Notes on a three-helix minibinder for a PIN domain-containing protein

The target is a PIN domain-containing protein from Exiguobacterium, and the sequence used here may be one domain of it: MIKEPVFIDANIIIHAASFRQADVFDWINSLYGQVLIHVEVLNELKTSSVRDKVDAFINNGTWVLFDPESEASIATDDLYDLYLVYLTEVRLAFQQLDEKKIREGRPLKHTSDLGEIHSLAAARLISAGLICSDDADIREVINDAELYIVNQEEQEILIRQHTFMDFCIHLKRYEVVKRSQIRKFFKTIRPHDLIVLDQHIDEI
The starting binder is an 82-residue minibinder, and it serves as the first parent sequence: MKVSREAKREFAEEMEALLEEIEEAMKKTSSSRAELLRQVRRSLIKMKEALEGDEEIDDEFFEERAELIIIAAYLLLKNLSQ

A model of the two together, with the target as the first chain:
């Protein structure tokens, strides 16, 4: 079990909900010891059955909601002001990445980064060292903007990302799910990368 | 675009002064406030090291990022004095 807090993104939740052969949410909850979801990510879940399932995890305490407007998440006004500074920092970092991509002739994605921006700012505020998201830009933003946290051992580390591929690799590494089930799930989402998945999970 | 040597020195001096205040505040503060002070301190140290290096700073948004972290430091220090 991975013990560090993890902010989960909407695309991972949607992938989990799409698999009919097993309840991937059981896999998420077996792999990660503390799952957090930002309220902006929760608001991105438009399908009522998916939203109800996530709401149930929040209500029973299996997942922790991070809501910057809630005193349970941000207890004081000065911490809220710091959250706003971190939010501005991360928003600027995504803008800088877009400008970098334009200079390099790289394609821009056309989707909003609102959930990712808020999750990274929240992660900095509460020293959560892990984000689970299949967004390709997050690692580059973290590196370019040097988004550090201070862990429980007082080490300054960069926030880490588990992509969808990383999530599936860790399901094997932590023996949460059998190889065949992991491959069936991965194939429904990223069939063209199955060979790469096999290379990683067969080395474990 | 490029940060002049004089601007680098001015930023580094301001960050050094803030680092001294943060270390003093950390002696008087316990709990989650001390954790946030350590986080901001680490950011200031890393940026100050870049400012004191001989290499050009390749990040055209470096000054904006520096100002944000300086603001974060002032926010934490100001509220601790109240």
């Amino acid at each position: 079990m991975i013990k560090e807090p993890v902010f989960i993104d909407a695309n991972i939740i949607i992938h989990a909900a799409s698999f009919r052969q097993a309840d991937v949410f059981d896999w998420i909850n077996s792999l990660y010891g503390q799952v957090l979801i930002h309220v902006e990510v929760l608001n991105e879940l438009k399908t009522s059955s998916v939203r109800d399932k996530v709401d149930a995890f929040i209500n029973n305490g299996t997942w922790v909601l991070f809501d910057p407007e809630s005193e349970a998440s941000i207890a004081t006004d000065d911490l809220y002001d710091l959250y706003l500074v971190y939010l501005t920092e991360v928003r600027l970092a995504f803008q800088q990445l877009d400008e970098k991509k334009i200079r390099e002739g790289r394609p821009l994605k056309h989707t909003s980064d609102l959930g990712e921006i808020h999750s990274l700012a929240a992660a900095r505020l509460i020293s959560a060292g892990l984000i689970c998201s299949d967004d390709a830009d997050i690692r580059e933003v973290i590196n370019d903007a040097e988004l550090y946290i201070v862990n429980q051992e007082e080490q300054e580390i960069l926030i880490r990302q588990h992509t969808f591929m990383d999530f599936c690799i860790h399901l094997k590494r932590y023996e949460v799910v059998k190889r065949s089930q992991i491959r069936k799930f991965f194939k429904t989402i990223r069939p063209h990368d199955l060979i790469v998945l096999d290379q990683h999970i067969d080395e474990i | 675009m490029k940060v002049s040597r004089e601007a680098k020195r001015e930023f580094a001096e301001e960050m050094e002064a803030l680092l001294e205040e943060i270390e003093e505040a950390m002696k008087k503060t316990s709990s989650s406030r001390a954790e946030l002070l350590r986080q901001v301190r680490r950011s200031l140290i890393k940026m100050k090291e870049a400012l004191e290096g001989d290499e050009e700073i390749d990040d055209e948004f470096f000054e904006e990022r520096a100002e944000l972290i300086i603001i974060a430091a002032y926010l934490l220090l100001k509220n601790l004095s109240q």

The site on the target combines helices, strands and loops. The helices supply greasy residues (Leu79, Leu82, Val85, Leu92, Ala93) alongside acidic ones (Asp78, Asp81, Glu89, Glu99). The strands supply Tyr148, Ile149, Val150, Glu154 and Glu156, and nearby loops add Ser127 and Glu146. In the starting model, helix 2 of the binder reaches the strands through Arg38, Gln39 and Arg42, while helix 3 lies along the target's helices through Phe61, Leu68, Leu75, Leu76 and Asn79. The interfaces are computer models and the binding effects are scores predicted from them, so nothing here is measured.

The first mutant has two edits on helix 3, tyrosine in place of Phe61 and isoleucine in place of Asn79. It seems that this variant binds the target more strongly than the parent sequence, by prediction, and both edits are carried forward. Phe61 lies against the target's Gln96 and Glu99; Tyr61 keeps an aromatic ring there and rests on Leu92 and Gln96. Asn79 touches only Asp78, whereas Ile79 also reaches Leu79. The binder's Lys78 gains a salt bridge with Asp78 as Arg33 loses its own. The added greasy contact at position 79 probably helps, but the two edits are not separated.

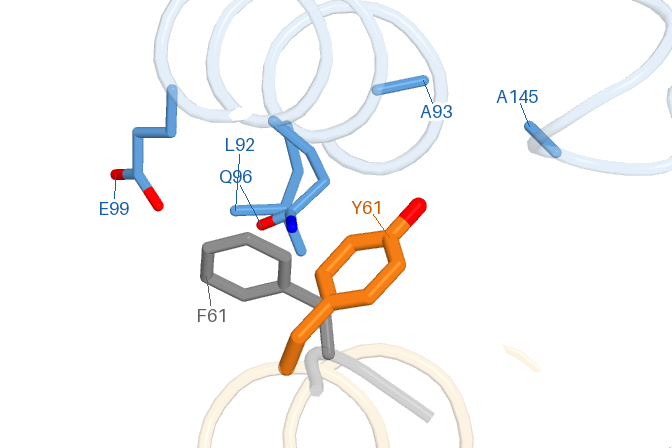
Tyrosine in place of Phe61, with the old side chain gray, the new one orange, and the target's Leu92, Ala93, Gln96, Glu99 and Ala145 blue. In every panel, a dashed line is a polar contact in that particular model; a bond that most other predictions lack is treated as absent in the text.

The next mutant also changes helix 3, with arginine in place of Leu68 and tyrosine in place of Leu75. Introducing this pair into the binder is predicted to decrease its affinity for the target sharply, and the parent sequence stays as it was. In the parent, Leu68 sits against the target's Val85, Thr88 and Glu89, and Leu75 against Asp81. The model of the mutant cannot place either new side chain reliably, so there are no new contacts to read. A plausible cause is that a charged arginine is costly where leucine had greasy contact, though the share of each edit is unknown.

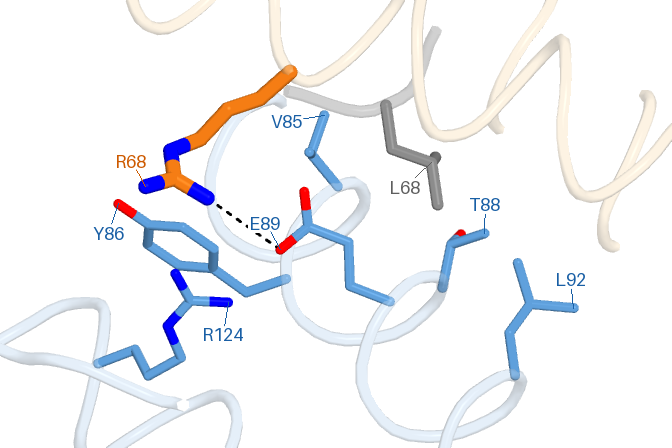
Arginine in place of Leu68, near the target's Val85, Tyr86, Thr88, Glu89, Leu92 and Arg124.

Another helix 3 mutant puts glutamine in place of Tyr61 and arginine in place of Leu75. With these edits, the binder may well bind the target far less avidly, according to the prediction, and the parent sequence is kept. Tyr61 had been resting on the target's Leu92 and Gln96, and Leu75 on Asp81. Neither replacement settles into a dependable position in the model. Glutamine has no aromatic ring to cover Leu92, which may be part of the loss, but the effect cannot be assigned to one edit.

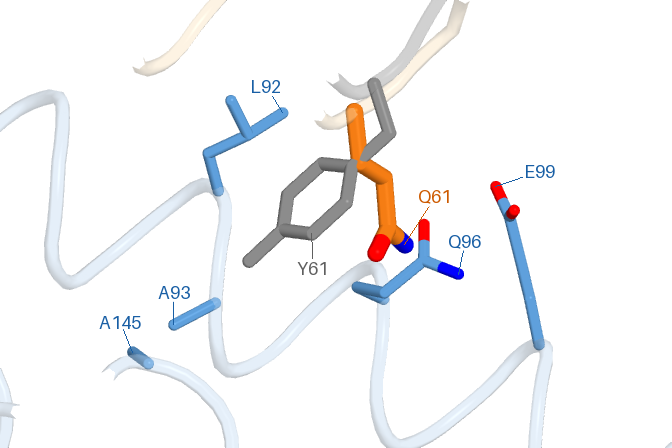
Glutamine in place of Tyr61, laid onto the earlier design's pose, near the target's Leu92, Ala93, Gln96, Glu99 and Ala145.

A single edit follows near the start of helix 3, arginine in place of Glu60. It seems that this variant binds the target about as strongly as the parent sequence, in the prediction, so the edit is not taken up. Glu60 has no lasting contact with the target in the current parent, and Arg60 finds none either. Reversing a charge that meets nothing would be expected to change little.

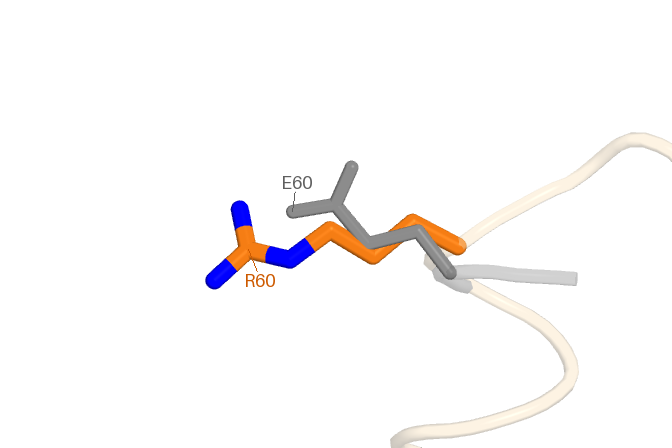
Arginine in place of Glu60, with no target residue close enough to be drawn.

The next mutant returns to the middle of helix 3, with phenylalanine in place of Leu68. Introducing this edit into the binder is predicted to decrease its affinity for the target, and leucine stays. Leu68 touches the target's Val85, Thr88 and Glu89; Phe68 keeps Thr88 and Glu89, loses Val85 and picks up Leu92. Hydrogen bonds also appear from Ser43 to Arg124 and from Tyr61 to Glu99, yet they do not rescue the prediction. Both side chains are greasy, so the likelier problem is size: the larger ring may fit this spot less well.

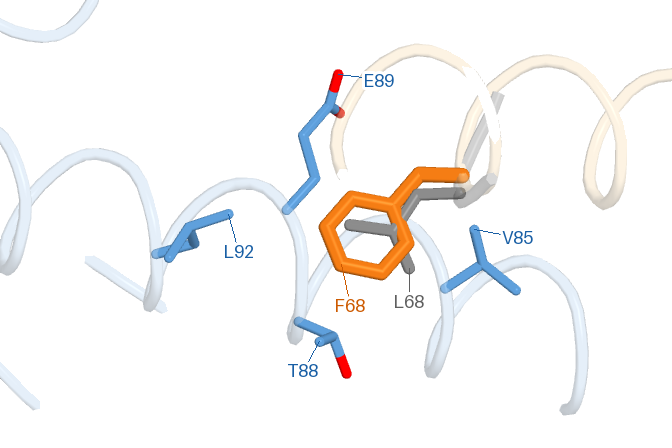
Phenylalanine in place of Leu68, near the target's Val85, Thr88, Glu89 and Leu92.

Attention moves to helix 2, where a mutant carries aspartate in place of Arg38 and tyrosine in place of Arg42. With both edits, the binder may well bind the target much less avidly, as modelled, and both arginines remain. Arg38 lies along the target's Val150 and Glu154 and forms a salt bridge with Glu154; Arg42 lies on Tyr148 and Glu156 and pairs with Glu156. The model gives neither new side chain a trustworthy position. Aspartate brings negative charge to an acidic part of the target, which probably hurts, but the pair does not show what tyrosine at 42 does alone.

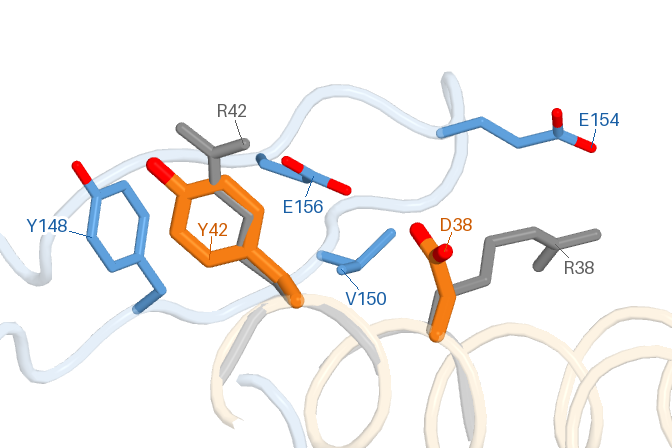
Tyrosine in place of Arg42 and aspartate in place of Arg38, laid onto the earlier design's pose, near the target's Tyr148, Val150, Glu154 and Glu156.

A mutant with edits elsewhere has valine in place of Lys2, in the loop at the start of the chain, and glutamate in place of Ala17, on helix 1. It seems that this variant binds the target about as strongly as the parent sequence, by prediction, and neither edit is adopted. Neither position has a steady contact with the target before or after the change. That fits the flat result, although the contacts say nothing about whether the binder folds equally well.

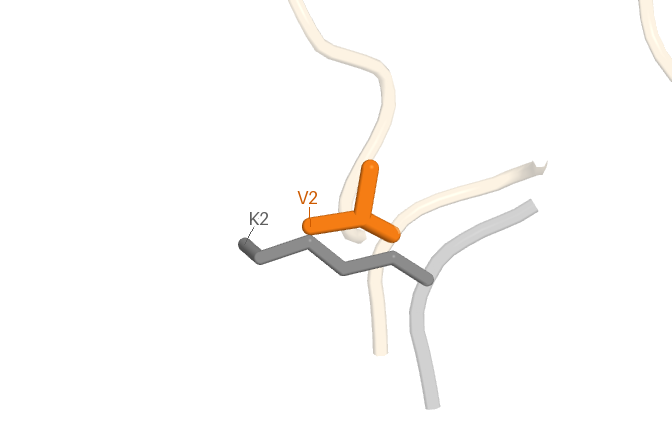
Valine in place of Lys2, with no target residue close enough to be drawn.

Back on helix 2, the next mutant has tyrosine in place of Gln39 and lysine in place of Arg41. Introducing these edits into the binder is predicted to decrease its affinity for the target, and the parent sequence is unchanged. Gln39 hydrogen-bonds to the target's Tyr86 and to the backbone of Arg124, and touches Ile149. Tyr39 keeps only contact with Arg124. Arg41 merely grazes Glu156, and Lys41 has no steady contact at all. The lost hydrogen bonds of Gln39 are the more visible change and may account for the drop, though the edits come as a pair.

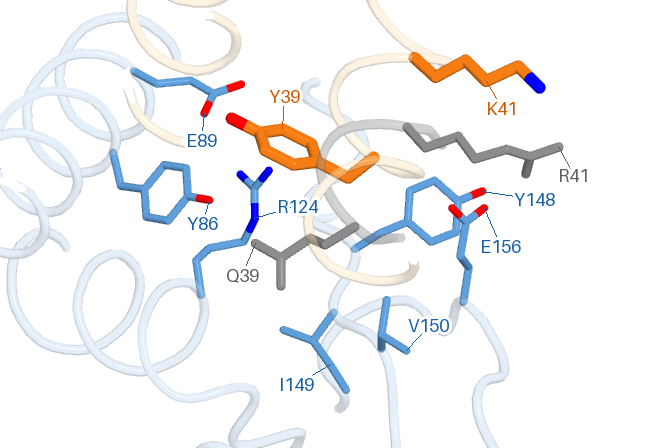
Tyrosine in place of Gln39 and lysine in place of Arg41, near the target's Tyr86, Glu89, Arg124, Tyr148, Ile149, Val150 and Glu156.

The following mutant has one edit on helix 2, isoleucine in place of Glu35. With this edit, the binder may well bind the target more avidly, the prediction suggests, and isoleucine joins the parent sequence. Glu35 only skims the target's Ser127, Val150, Asn151 and Gln152, while Ile35 settles against Val150. Nearby, Gln39 gains contact with Val150 and a hydrogen bond to its backbone, and Ser43 gains one to Arg124. A greasy side chain suits a valine neighbor better than a charged one, which is a reasonable explanation for the gain.

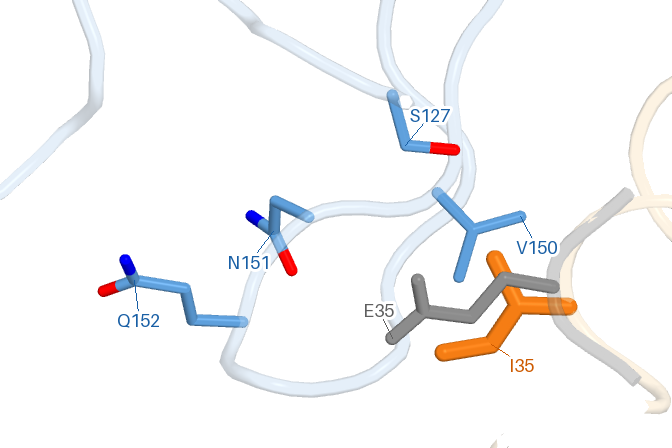
Isoleucine in place of Glu35, near the target's Ser127, Val150, Asn151 and Gln152.

Three edits come together in the next mutant: arginine in place of Lys46 on helix 2, and arginine in place of Glu60 and glycine in place of Glu64 on helix 3. It seems that this variant binds the target more strongly than the parent sequence, in the model's estimate, and all three edits are carried forward. Lys46 already touches the target's Glu146, and Arg46 adds a salt bridge to it. Arg60 now pairs with Glu99, although the same edit made no difference in an earlier parent. Gly64 gives up most of the contact Glu64 had with Leu92. The new pairings of opposite charge may drive the gain, but no edit can be credited alone.

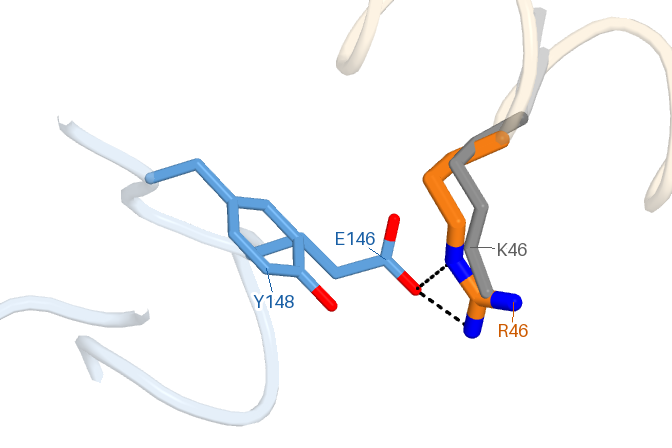
Arginine in place of Lys46, near the target's Glu146 and Tyr148.

The next mutant adds another positive charge to helix 2, with arginine in place of Ala34. Introducing this edit into the binder is predicted to decrease its affinity for the target, so alanine stays. Ala34 has no steady contact, whereas Arg34 forms a salt bridge with the target's Glu154. Meanwhile the binder's Arg65 loses its salt bridge with Glu146. Since Arg38 already pairs with Glu154, the new bridge may add little, but the contacts do not fully explain a decline.

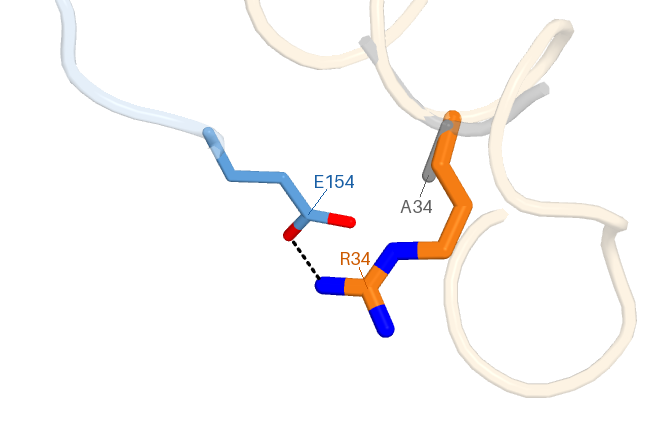
Arginine in place of Ala34, near the target's Glu154.

Position 61 on helix 3 is changed again, this time to glutamate in place of Tyr61. With this edit, the binder may well bind the target far less avidly, by prediction, and tyrosine remains. Tyr61 lies across the target's Leu92, Ala93 and Gln96. Glu61 keeps only Gln96 and sits close to Glu99, which carries the same charge. Leu36 gains contact with Leu125, while Ser43 loses its hydrogen bond to Arg124 and Arg65 its salt bridge with Glu146. Loss of the aromatic ring and repulsion from Glu99 both probably contribute.

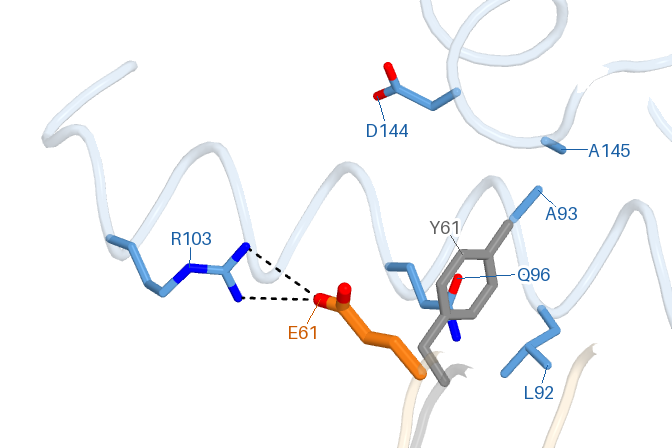
Glutamate in place of Tyr61, near the target's Leu92, Ala93, Gln96, Arg103, Asp144 and Ala145.

A mutant in the loop before helix 3 has asparagine in place of Asp58. It seems that this variant binds the target about as strongly as the parent sequence, as computed, and aspartate is retained. Asp58 hydrogen-bonds to the target's Gln96 but also lies near Glu99, another negative charge. Asn58 has no steady contact, and Gln82 at the end of the binder gains a hydrogen bond to Asp78. Losing one favorable and one unfavorable contact together may roughly cancel.

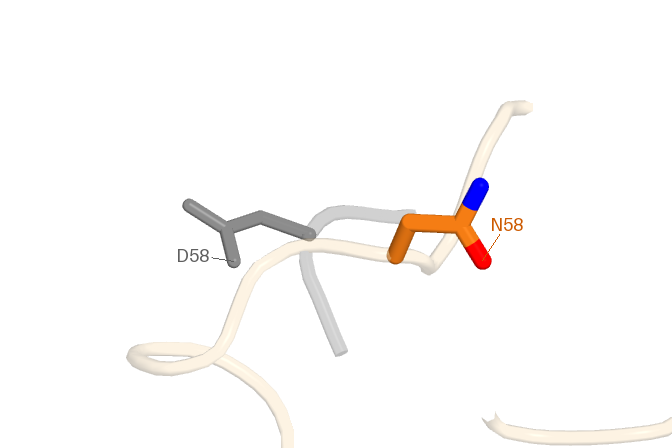
Asparagine in place of Asp58, with the old binder laid onto the new pose and no target residue close enough to be drawn.

Two helix 2 positions are revisited in the next mutant, with lysine in place of Ile35 and tyrosine in place of Arg46. Introducing the pair into the binder is predicted to decrease its affinity for the target, and the parent sequence holds. Lys35 still touches the target's Val150 and gains a salt bridge with Glu154 and a hydrogen bond to the backbone of Asn151. Tyr46 still touches Glu146 but cannot form the salt bridge Arg46 made. Gln39 also loses its contact with Val150 and its hydrogen bond there. These losses may outweigh the polar gains, though the two edits are not separated.

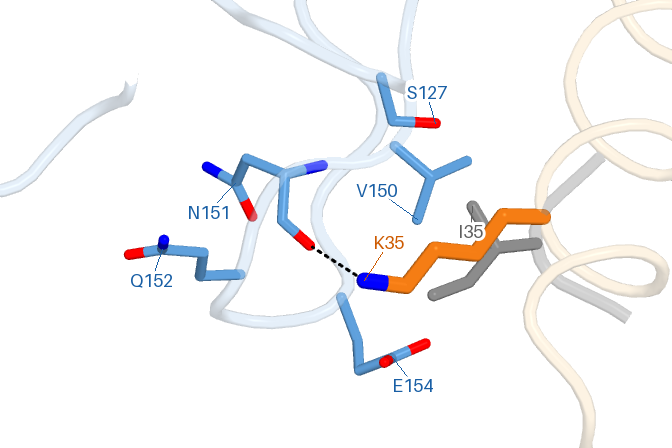
Lysine in place of Ile35, near the target's Ser127, Val150, Asn151, Gln152 and Glu154.

The next mutant has a single edit in the middle of helix 2, tyrosine in place of Arg38. With this edit, the binder may well bind the target much less avidly, according to the model, and arginine stays. Arg38 touches the target's Val150, Glu154 and Glu156, forms salt bridges with both glutamates, and hydrogen-bonds to the backbone of Glu154. Tyr38 keeps contact with Val150 and Glu154 but has no positive charge to offer. Losing the charge pairing is the likely main cost; the hydrogen bonds of Gln39 to Val150 and Ser43 to Arg124 vanish too.

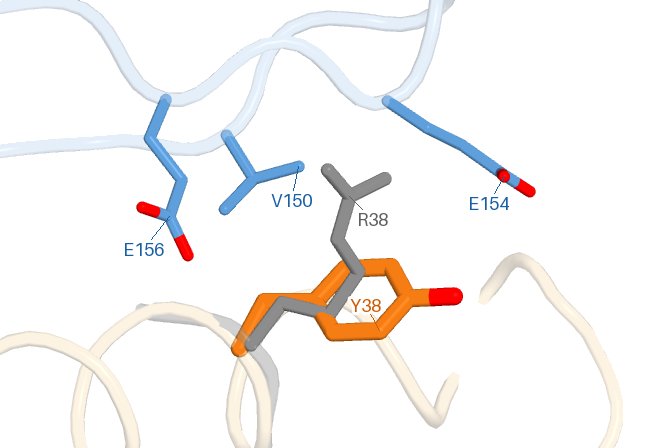
Tyrosine in place of Arg38, near the target's Val150, Glu154 and Glu156.

Another helix 2 mutant has methionine in place of Leu36 and phenylalanine in place of Arg42. It seems that this variant binds the target more strongly than the parent sequence, again by prediction, and both edits are carried forward. Leu36 only brushes the target's Leu125, while Met36 settles on Leu79. Phe42 keeps Arg42's contact with Tyr148 and Glu156 but gives up the salt bridge with Glu156. Gln82 gains a hydrogen bond to Asp78, and Arg65 loses its bridge to Glu146. Better greasy and aromatic contact may repay the lost charge pairs, although the pair does not show which edit matters more.

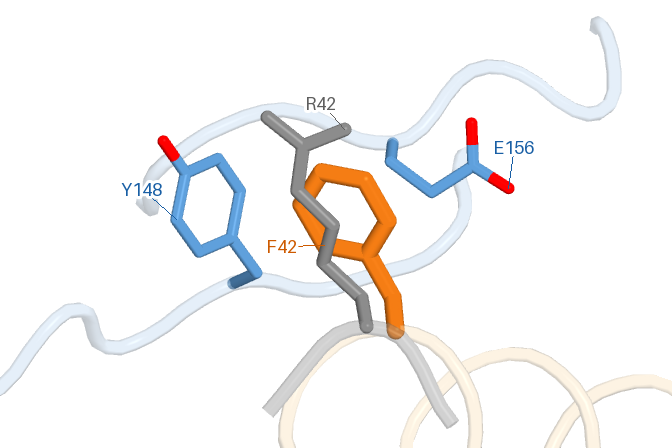
Phenylalanine in place of Arg42, near the target's Tyr148 and Glu156.

This last mutant is the overall best, and its predicted binding is far stronger than that of the starting binder. It combines Ile35, Met36, Phe42, Arg46, Arg60, Tyr61, Gly64 and Ile79: MKVSREAKREFAEEMEALLEEIEEAMKKTSSSRAIMLRQVRFSLIRMKEALEGDEEIDDRYFEGRAELIIIAAYLLLKILSQ

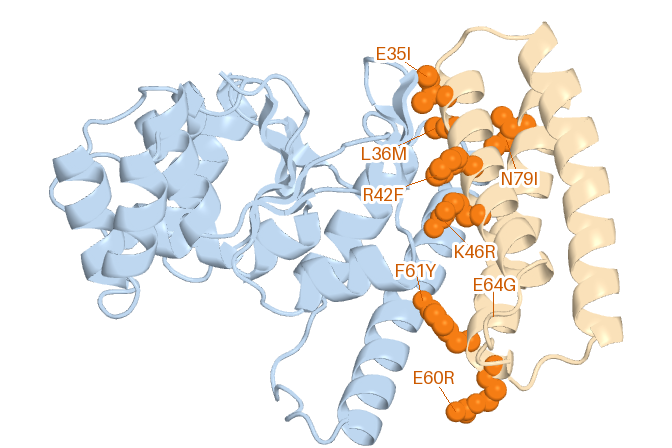
The whole final complex, with the target pale blue, the binder pale orange, and the side chains that differ from the start shown as orange spheres.

Taken together, the predictions favor a binder that treats this site as two connected surfaces. On helix 3, position 61 needs an aromatic side chain over the target's Leu92, Ala93 and Gln96; glutamate there is strongly disfavored, and glutamine fares badly alongside a second edit. Position 68 favors leucine, since phenylalanine is weaker and arginine appears in a much weaker pair. Leucine also looks safest at 75, though its replacements were never tried alone. Isoleucine at 79 is a reasonable choice near Asp78 and Leu79.

On helix 2, Arg38 is the clearest charged anchor, facing Glu154 and Glu156, and losing its positive charge is costly in the models. Gln39 appears useful for its hydrogen bonds, and position 35 favors a greasy side chain against Val150. Arginine at 46 suits Glu146, with some doubt because its edits came in groups. Position 42 does not strictly need a charge, as phenylalanine serves in the best design. What to avoid is negative charge facing the target's glutamates, polar replacements where greasy or aromatic contact is established, and the assumption that every added salt bridge helps: arginine at 34 gains one and is still predicted to bind less well.